The target is an HTH cro/C1-type domain-containing protein from Bacteroidota: MKSFGQQIKELREKEQWTQRRLANALDVDVAVLSRIENENRFPKKRVGDIIRVVSNLFDTPESYLKLTYLSDEIASILETEEDYQEILKVTEAKVHYGREKKSVQSKLNFENESD

The starting binder was this nanobody: EVQLVESGGGLVQAGGSLRLSCAASGFAVSSGIMYWYRQAPGKEREWVAAINRNGTTFYADSVKGRFTISRDNSKNTVYLQMNSLKPEDTAVYYCNVKIKLSGVDGPRYWGQGTQVTVSS

Structure prediction before any mutation:
């Protein structure tokens, strides 16, 4: 299974771009791009921008790139955990609960602000 | 003006099939990445499938192997063939486009959605 960094490298190489060219397009140093591609290490504040630019440059859906990036990050956290399957089950429940709670709060805030 | 109109939704039994259509006007469907999203009641919108300008397809894991996105440039329409439907697939399905502009992110446009209901 390809990492997000490996996907970026393969997209760049398919178009015969140098690392320098892509680094310039992403507004990062070549060393930063090399770490992205070869070590799957990202400047976390820049990941949204990187996904958008890679999507535009190589005609790849942002949703697909985002899924790959987030699944890599979660897998990296969990790969040394013996109980990772239980952790994933609980995490899914927490995500669902948090989304349900946010939805209820938005409705309450809307009603209180409507005048 | 850019418009996207979804159709083909309906009620179907689990295990059944539906084909959704997304008719586009105001742009060519080959000029951007076309997406399908869905939103179940009380949940946030989630990505389902995409097709890029050269025809390469992408899928969320939850639908891979069951759903197929396709495009007919002569009809300016994108399709979502949905097979082996499950009750979990019940949602409003939206198509969406992100139009690519020269060197700049383009705007994103949404359709109005079509309801898919899968009974158990």

The site centred on the target's D59-T60-P61 loop and its flanking helices, with R52 and N56 on one side and E62, S63 and Y64 on the other. CDR1 and CDR2 covered the loop, CDR3 reached target R52, N56 and E62, and the framework met target S63, Y64 and R99. Numbering runs sequentially along each chain, not by an antibody scheme. All structures and binding changes here came from a model's prediction of each variant's interface, and none was measured.

## Design 1: N52F

N52F in CDR2 lowered predicted affinity. The asparagine had rested against target D59 and hydrogen-bonded to its backbone. A phenylalanine side chain cannot make that bond, a plausible cost, although the variant had no reliable pose to inspect. The starting nanobody remained the incumbent.

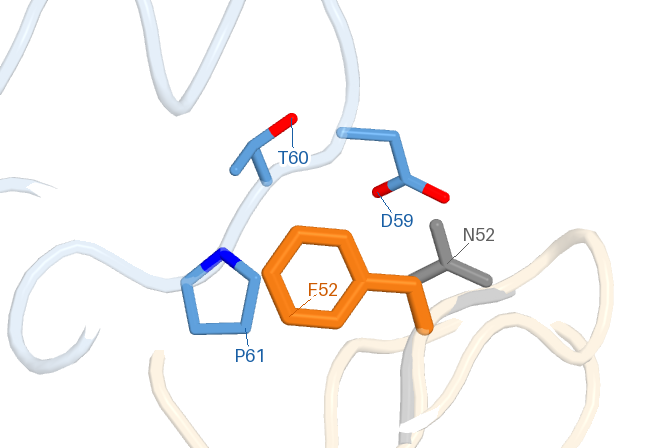
N52F overlaid on the earlier pose near target D59, T60 and P61, with the old side chain gray, the new one orange and target residues blue. Here and below, any dashes link polar atoms that lie close in one sampled model; some don't hold up in repeat predictions, and the text doesn't count them.

## Design 2: N52H

Predicted affinity also fell with N52H. Histidine can donate a hydrogen bond, but its ring may not fit against target D59 as the small amide did. The placement was too uncertain to check this, and asparagine stayed.

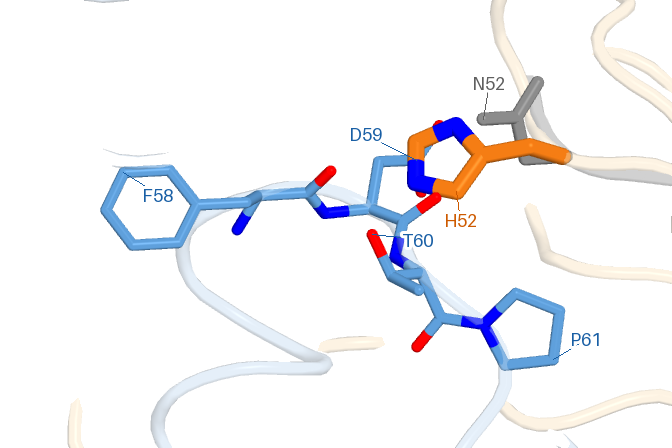
N52H overlaid on the earlier pose, with target F58, D59, T60 and P61.

## Design 3: G103P

G103P in CDR3 raised predicted affinity and gave a new incumbent. Glycine had made no consistent contact, whereas the backbones of P103 and neighbouring S102 now hydrogen-bonded to target N56. Binder V104 gained a backbone bond to target R52 and packing against V53, and binder D105 no longer sat near the like-charged target E62. Proline restricts the backbone, so it probably held CDR3 in a shape suited to this helix.

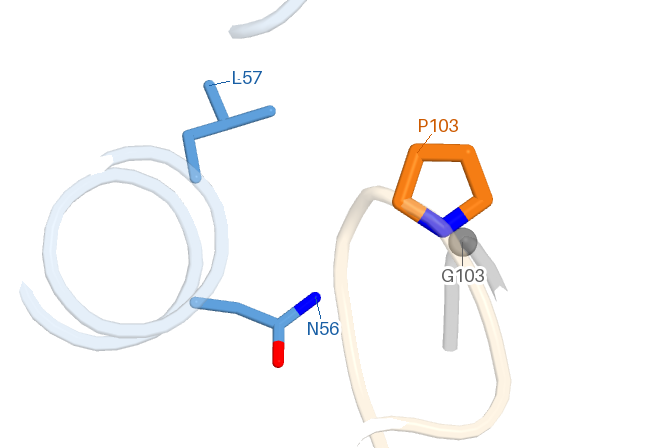
G103P beside target N56 and L57.

## Design 4: I33H, N52D, S102R

Together, I33H, N52D and S102R made predicted affinity much lower and were dropped. In the incumbent, I33 of CDR1 covered the target loop, N52 bonded to target D59, and the S102 backbone bonded to target N56. No dependable pose emerged. Losing a hydrophobic contact or putting an acid beside D59 could each have hurt, but their effects cannot be separated.

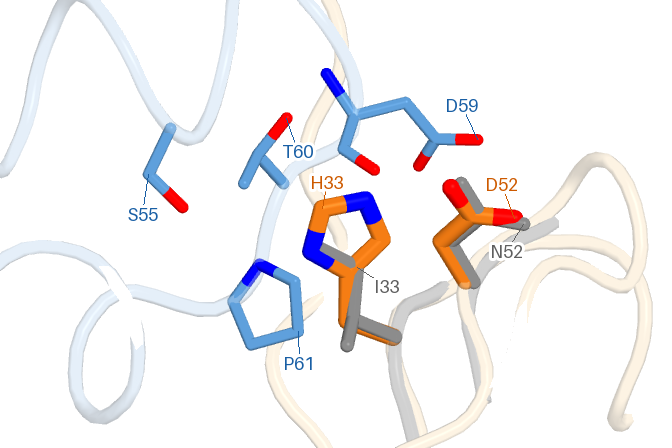
I33H and N52D overlaid on the earlier pose, with target S55, D59, T60 and P61.

## Design 5: G106S

The CDR3 substitution G106S sharply lowered predicted affinity. G106 had no regular target partner and the variant could not be placed reliably, so contacts do not explain the drop. The loop may need backbone angles that only glycine adopts easily.

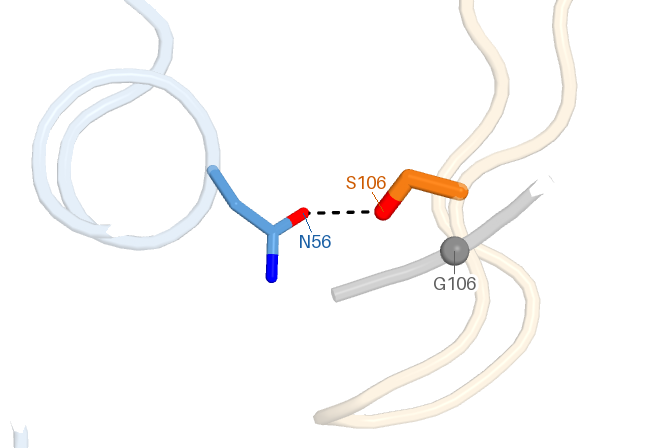
G106S near target N56.

## Design 6: Y35N, N52M, F58Y, D105E

Predicted affinity was far lower with Y35N, N52M, F58Y and D105E, and none was kept. The binding geometry was unresolved, but much was at stake: Y35 had packed against target P61 and bonded to the E62 backbone, N52 and F58 had held the target loop, and D105 had paired with target R52. Removing the Y35 ring and the N52 amide are plausible causes, neither isolated here.

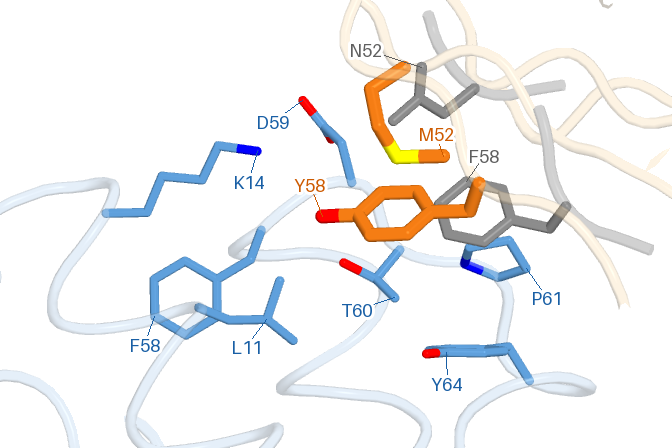
F58Y and N52M, with target residues including D59, T60, P61 and Y64.

## Design 7: F58Y

On its own, F58Y in CDR2 left predicted affinity essentially unchanged, so the incumbent stood. Both rings lay against target T60, P61 and Y64, and the added hydroxyl found no hydrogen-bond partner on the target. This substitution alone therefore seems unlikely to explain the previous loss.

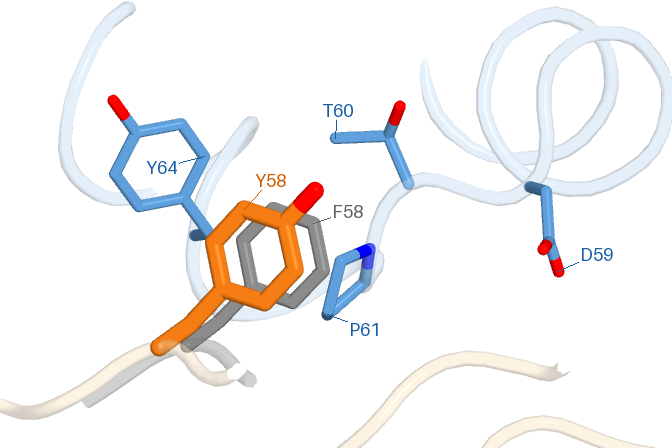
F58Y against target D59, T60, P61 and Y64.

## Design 8: F58Y, S102T, V104I

Combining F58Y with S102T and V104I gave higher predicted affinity, and all three were carried forward. Y58 kept the ring contacts and T102 kept the backbone bond to target N56. I104 lost valine's backbone bond to target R52 but reached L57 as well as V53. Since F58Y alone was neutral, the CDR3 pair probably mattered, perhaps because isoleucine covered more of that hydrophobic patch.

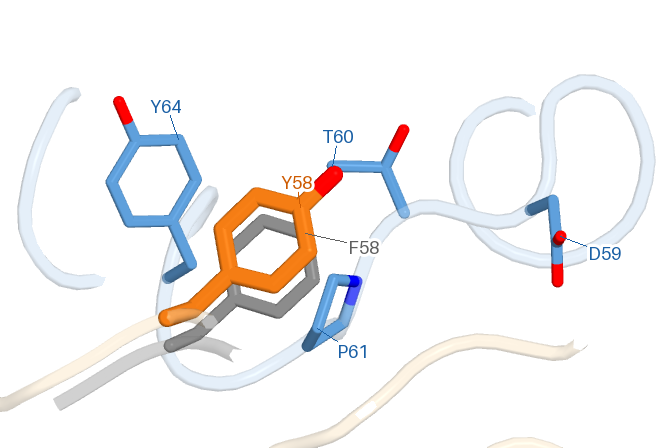
F58Y in the combined design, with target D59, T60, P61 and Y64.

## Design 9: I33M, Y58P, D105E

I33M, Y58P and D105E brought a large fall in predicted affinity. With no trustworthy pose, the cause is uncertain. Proline removed the ring that had met target T60, P61 and Y64 and may have distorted the binder's strand. The other substitutions could have disturbed packing on the loop and the salt bridge to target R52.

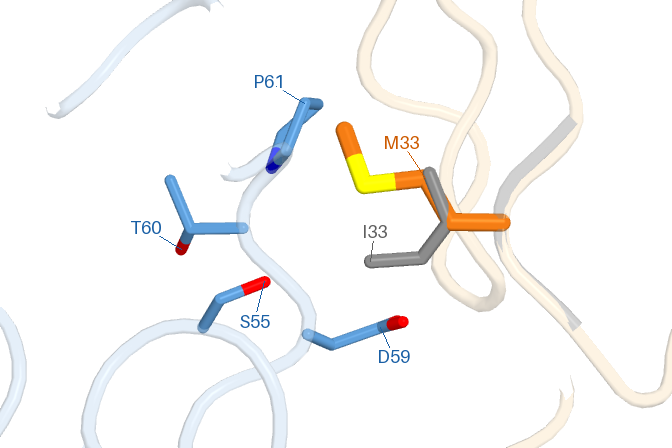
I33M overlaid on the earlier pose, with target S55, D59, T60 and P61.

## Design 10: G106S

Tried on the newer incumbent, G106S again gave much lower predicted affinity. The glycine only grazed target N56, and the serine variant had no convincing placement. The same result in two backgrounds supports a role for G106 in shaping CDR3.

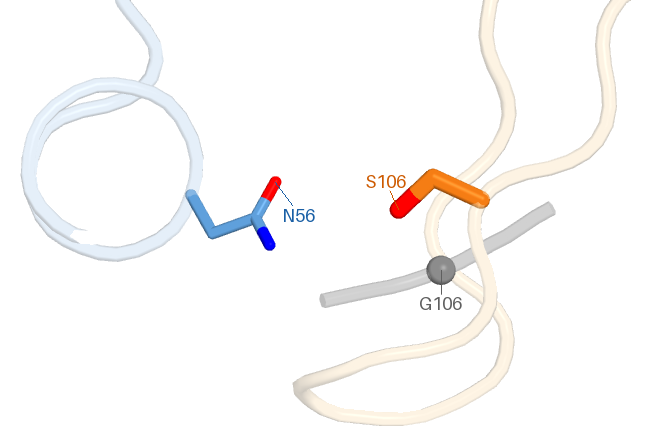
G106S in the newer background, beside target N56.

## Design 11: I104L

Predicted affinity held about level with I104L, and isoleucine was retained. Leucine still touched target L57 but traded V53 for A25. This hydrophobic patch apparently accommodated either isomer.

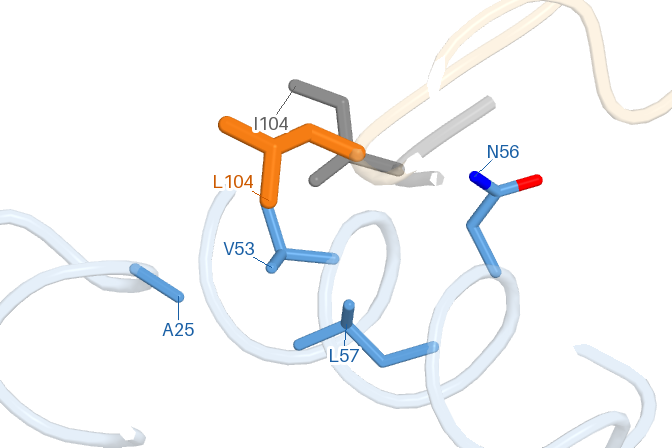
I104L among target A25, V53, N56 and L57.

## Design 12: K98A, L101T, P107V, R108H

Four CDR3 substitutions, K98A, L101T, P107V and R108H, raised predicted affinity and entered the incumbent. Both K98 and R108 had formed salt bridges with target E62. Afterwards H108 hydrogen-bonded to it and A98 had no lasting contact, while positions 101 and 107 had none before or after.

Elsewhere, binder Y35 gained packing against target S63, and framework W47 against target L67. Backbone bonding to target N56 passed from T102 and P103 to I104. A small resettling of the binder may have outweighed the lost salt bridges, but no single substitution can take the credit.

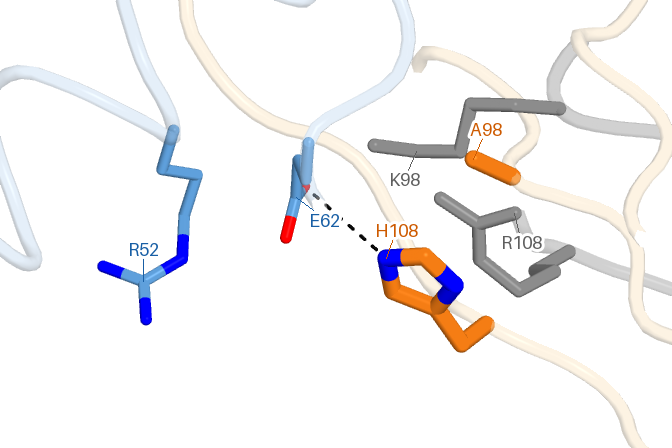
R108H and K98A, with target R52 and E62.

## Design 13: A50V

With A50V in CDR2, predicted affinity dropped steeply. Alanine had sat directly against target P61, which binder I33, Y35 and Y58 also surrounded. Valine's extra methyl groups probably crowded that space, though the pose was too uncertain to show a clash.

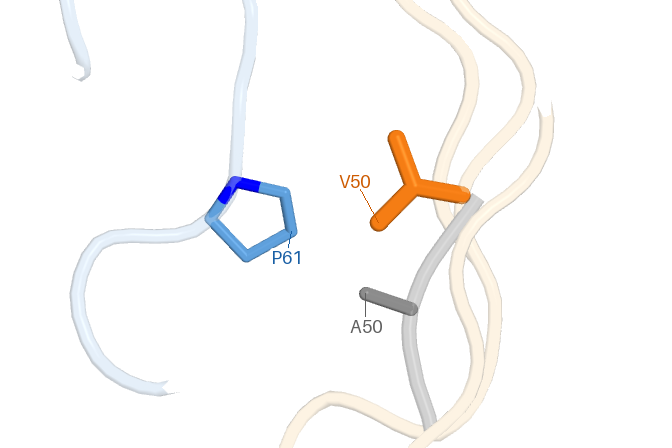
A50V beside target P61.

## Design 14: Y58A

Y58A left predicted affinity far below the incumbent's. No reliable complex was predicted, but a methyl group could hardly replace a ring spanning target T60, P61 and Y64. Given that phenylalanine and tyrosine were interchangeable, the aromatic surface seems to be what counted.

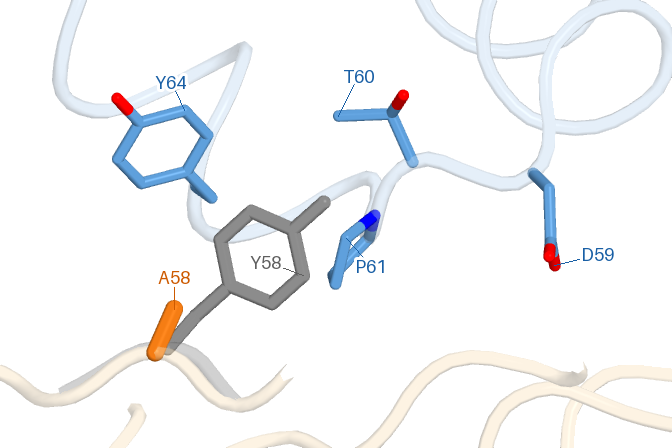
Y58A overlaid on the earlier pose, with target D59, T60, P61 and Y64.

## Design 15: N52R

N52R produced much lower predicted affinity. The arginine kept asparagine's contacts with target D59, added a salt bridge to it and bonded to the backbone of target F58. However, binder N54 lost its backbone bond to D59, and binder Y58 lost contact with target T60. The longer side chain may have displaced its neighbours, costing more than its own bonds gained.

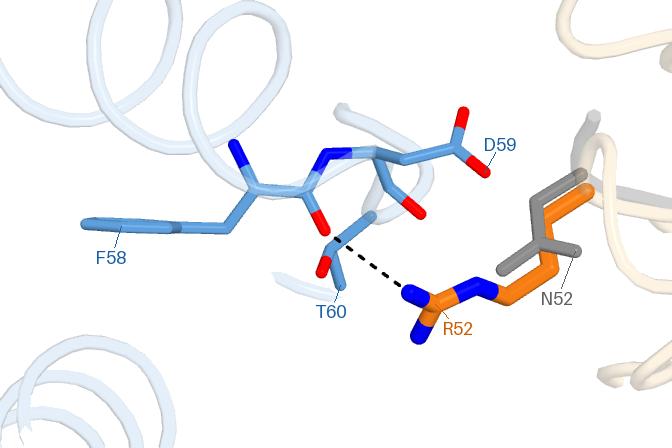
N52R with target F58, D59 and T60.

## Design 16: P103N

Predicted affinity went down with P103N, so proline stayed. Both residues only brushed target N56 and L57, leaving no contact change to blame. As with the original glycine, a less constrained backbone is a reasonable explanation.

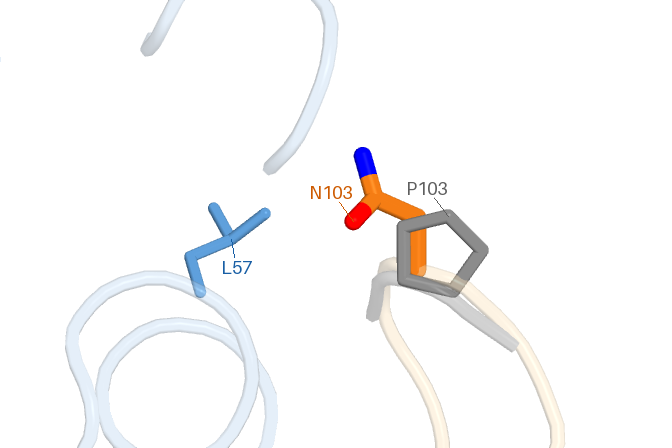
P103N near target L57.

## Design 17: A50G, G106L, H108I

A50G, G106L and H108I lowered predicted affinity greatly and were discarded. They removed the methyl against target P61, the CDR3 glycine near target N56, and the side chain bonded to target E62. Any of these could have contributed, and the pose was unresolved.

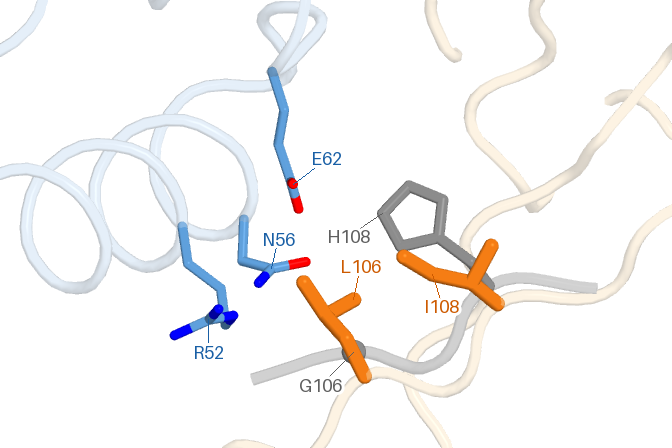
G106L and H108I overlaid on the earlier pose, with target R52, N56 and E62.

## What the predictions favor

Design 12 was the best overall, with far higher predicted affinity than the start. It carried F58Y, K98A, L101T, S102T, G103P, V104I, P107V and R108H.

Its sequence was: EVQLVESGGGLVQAGGSLRLSCAASGFAVSSGIMYWYRQAPGKEREWVAAINRNGTTYYADSVKGRFTISRDNSKNTVYLQMNSLKPEDTAVYYCNVAIKTTPIDGVHYWGQGTQVTVSS

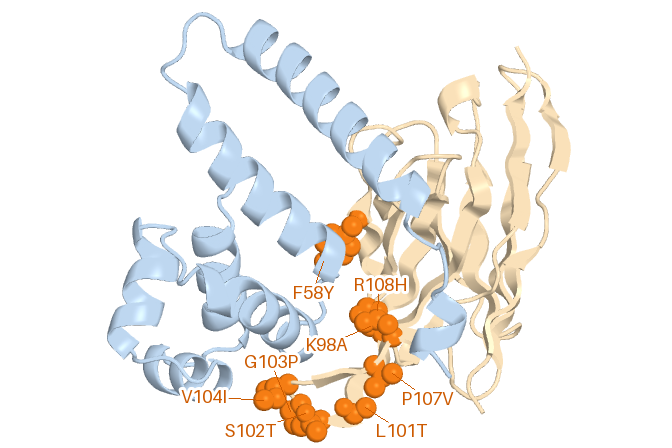
The final complex, with the target pale blue, the binder pale orange and side chains that differ from the start as orange spheres.

The predictions favor a close fit around the target's D59-P61 loop: alanine at binder position 50, asparagine at 52 and an aromatic ring at 58. Binder I33, Y35 and R53 completed that surface, while Y37 and W47 met the following helix, though none of these five was varied alone.

Along the target's N56 helix, they favor a CDR3 with proline at 103, isoleucine or leucine at 104 against target L57, and glycine at 106. Salt bridges to target E62 appeared dispensable in a design where H108 hydrogen-bonded to it.

The changes to avoid in the binder are extra bulk at 50, replacing N52 even with a complementary charge, removing the ring at 58, and treating P103 or G106 as free positions because they make so little contact.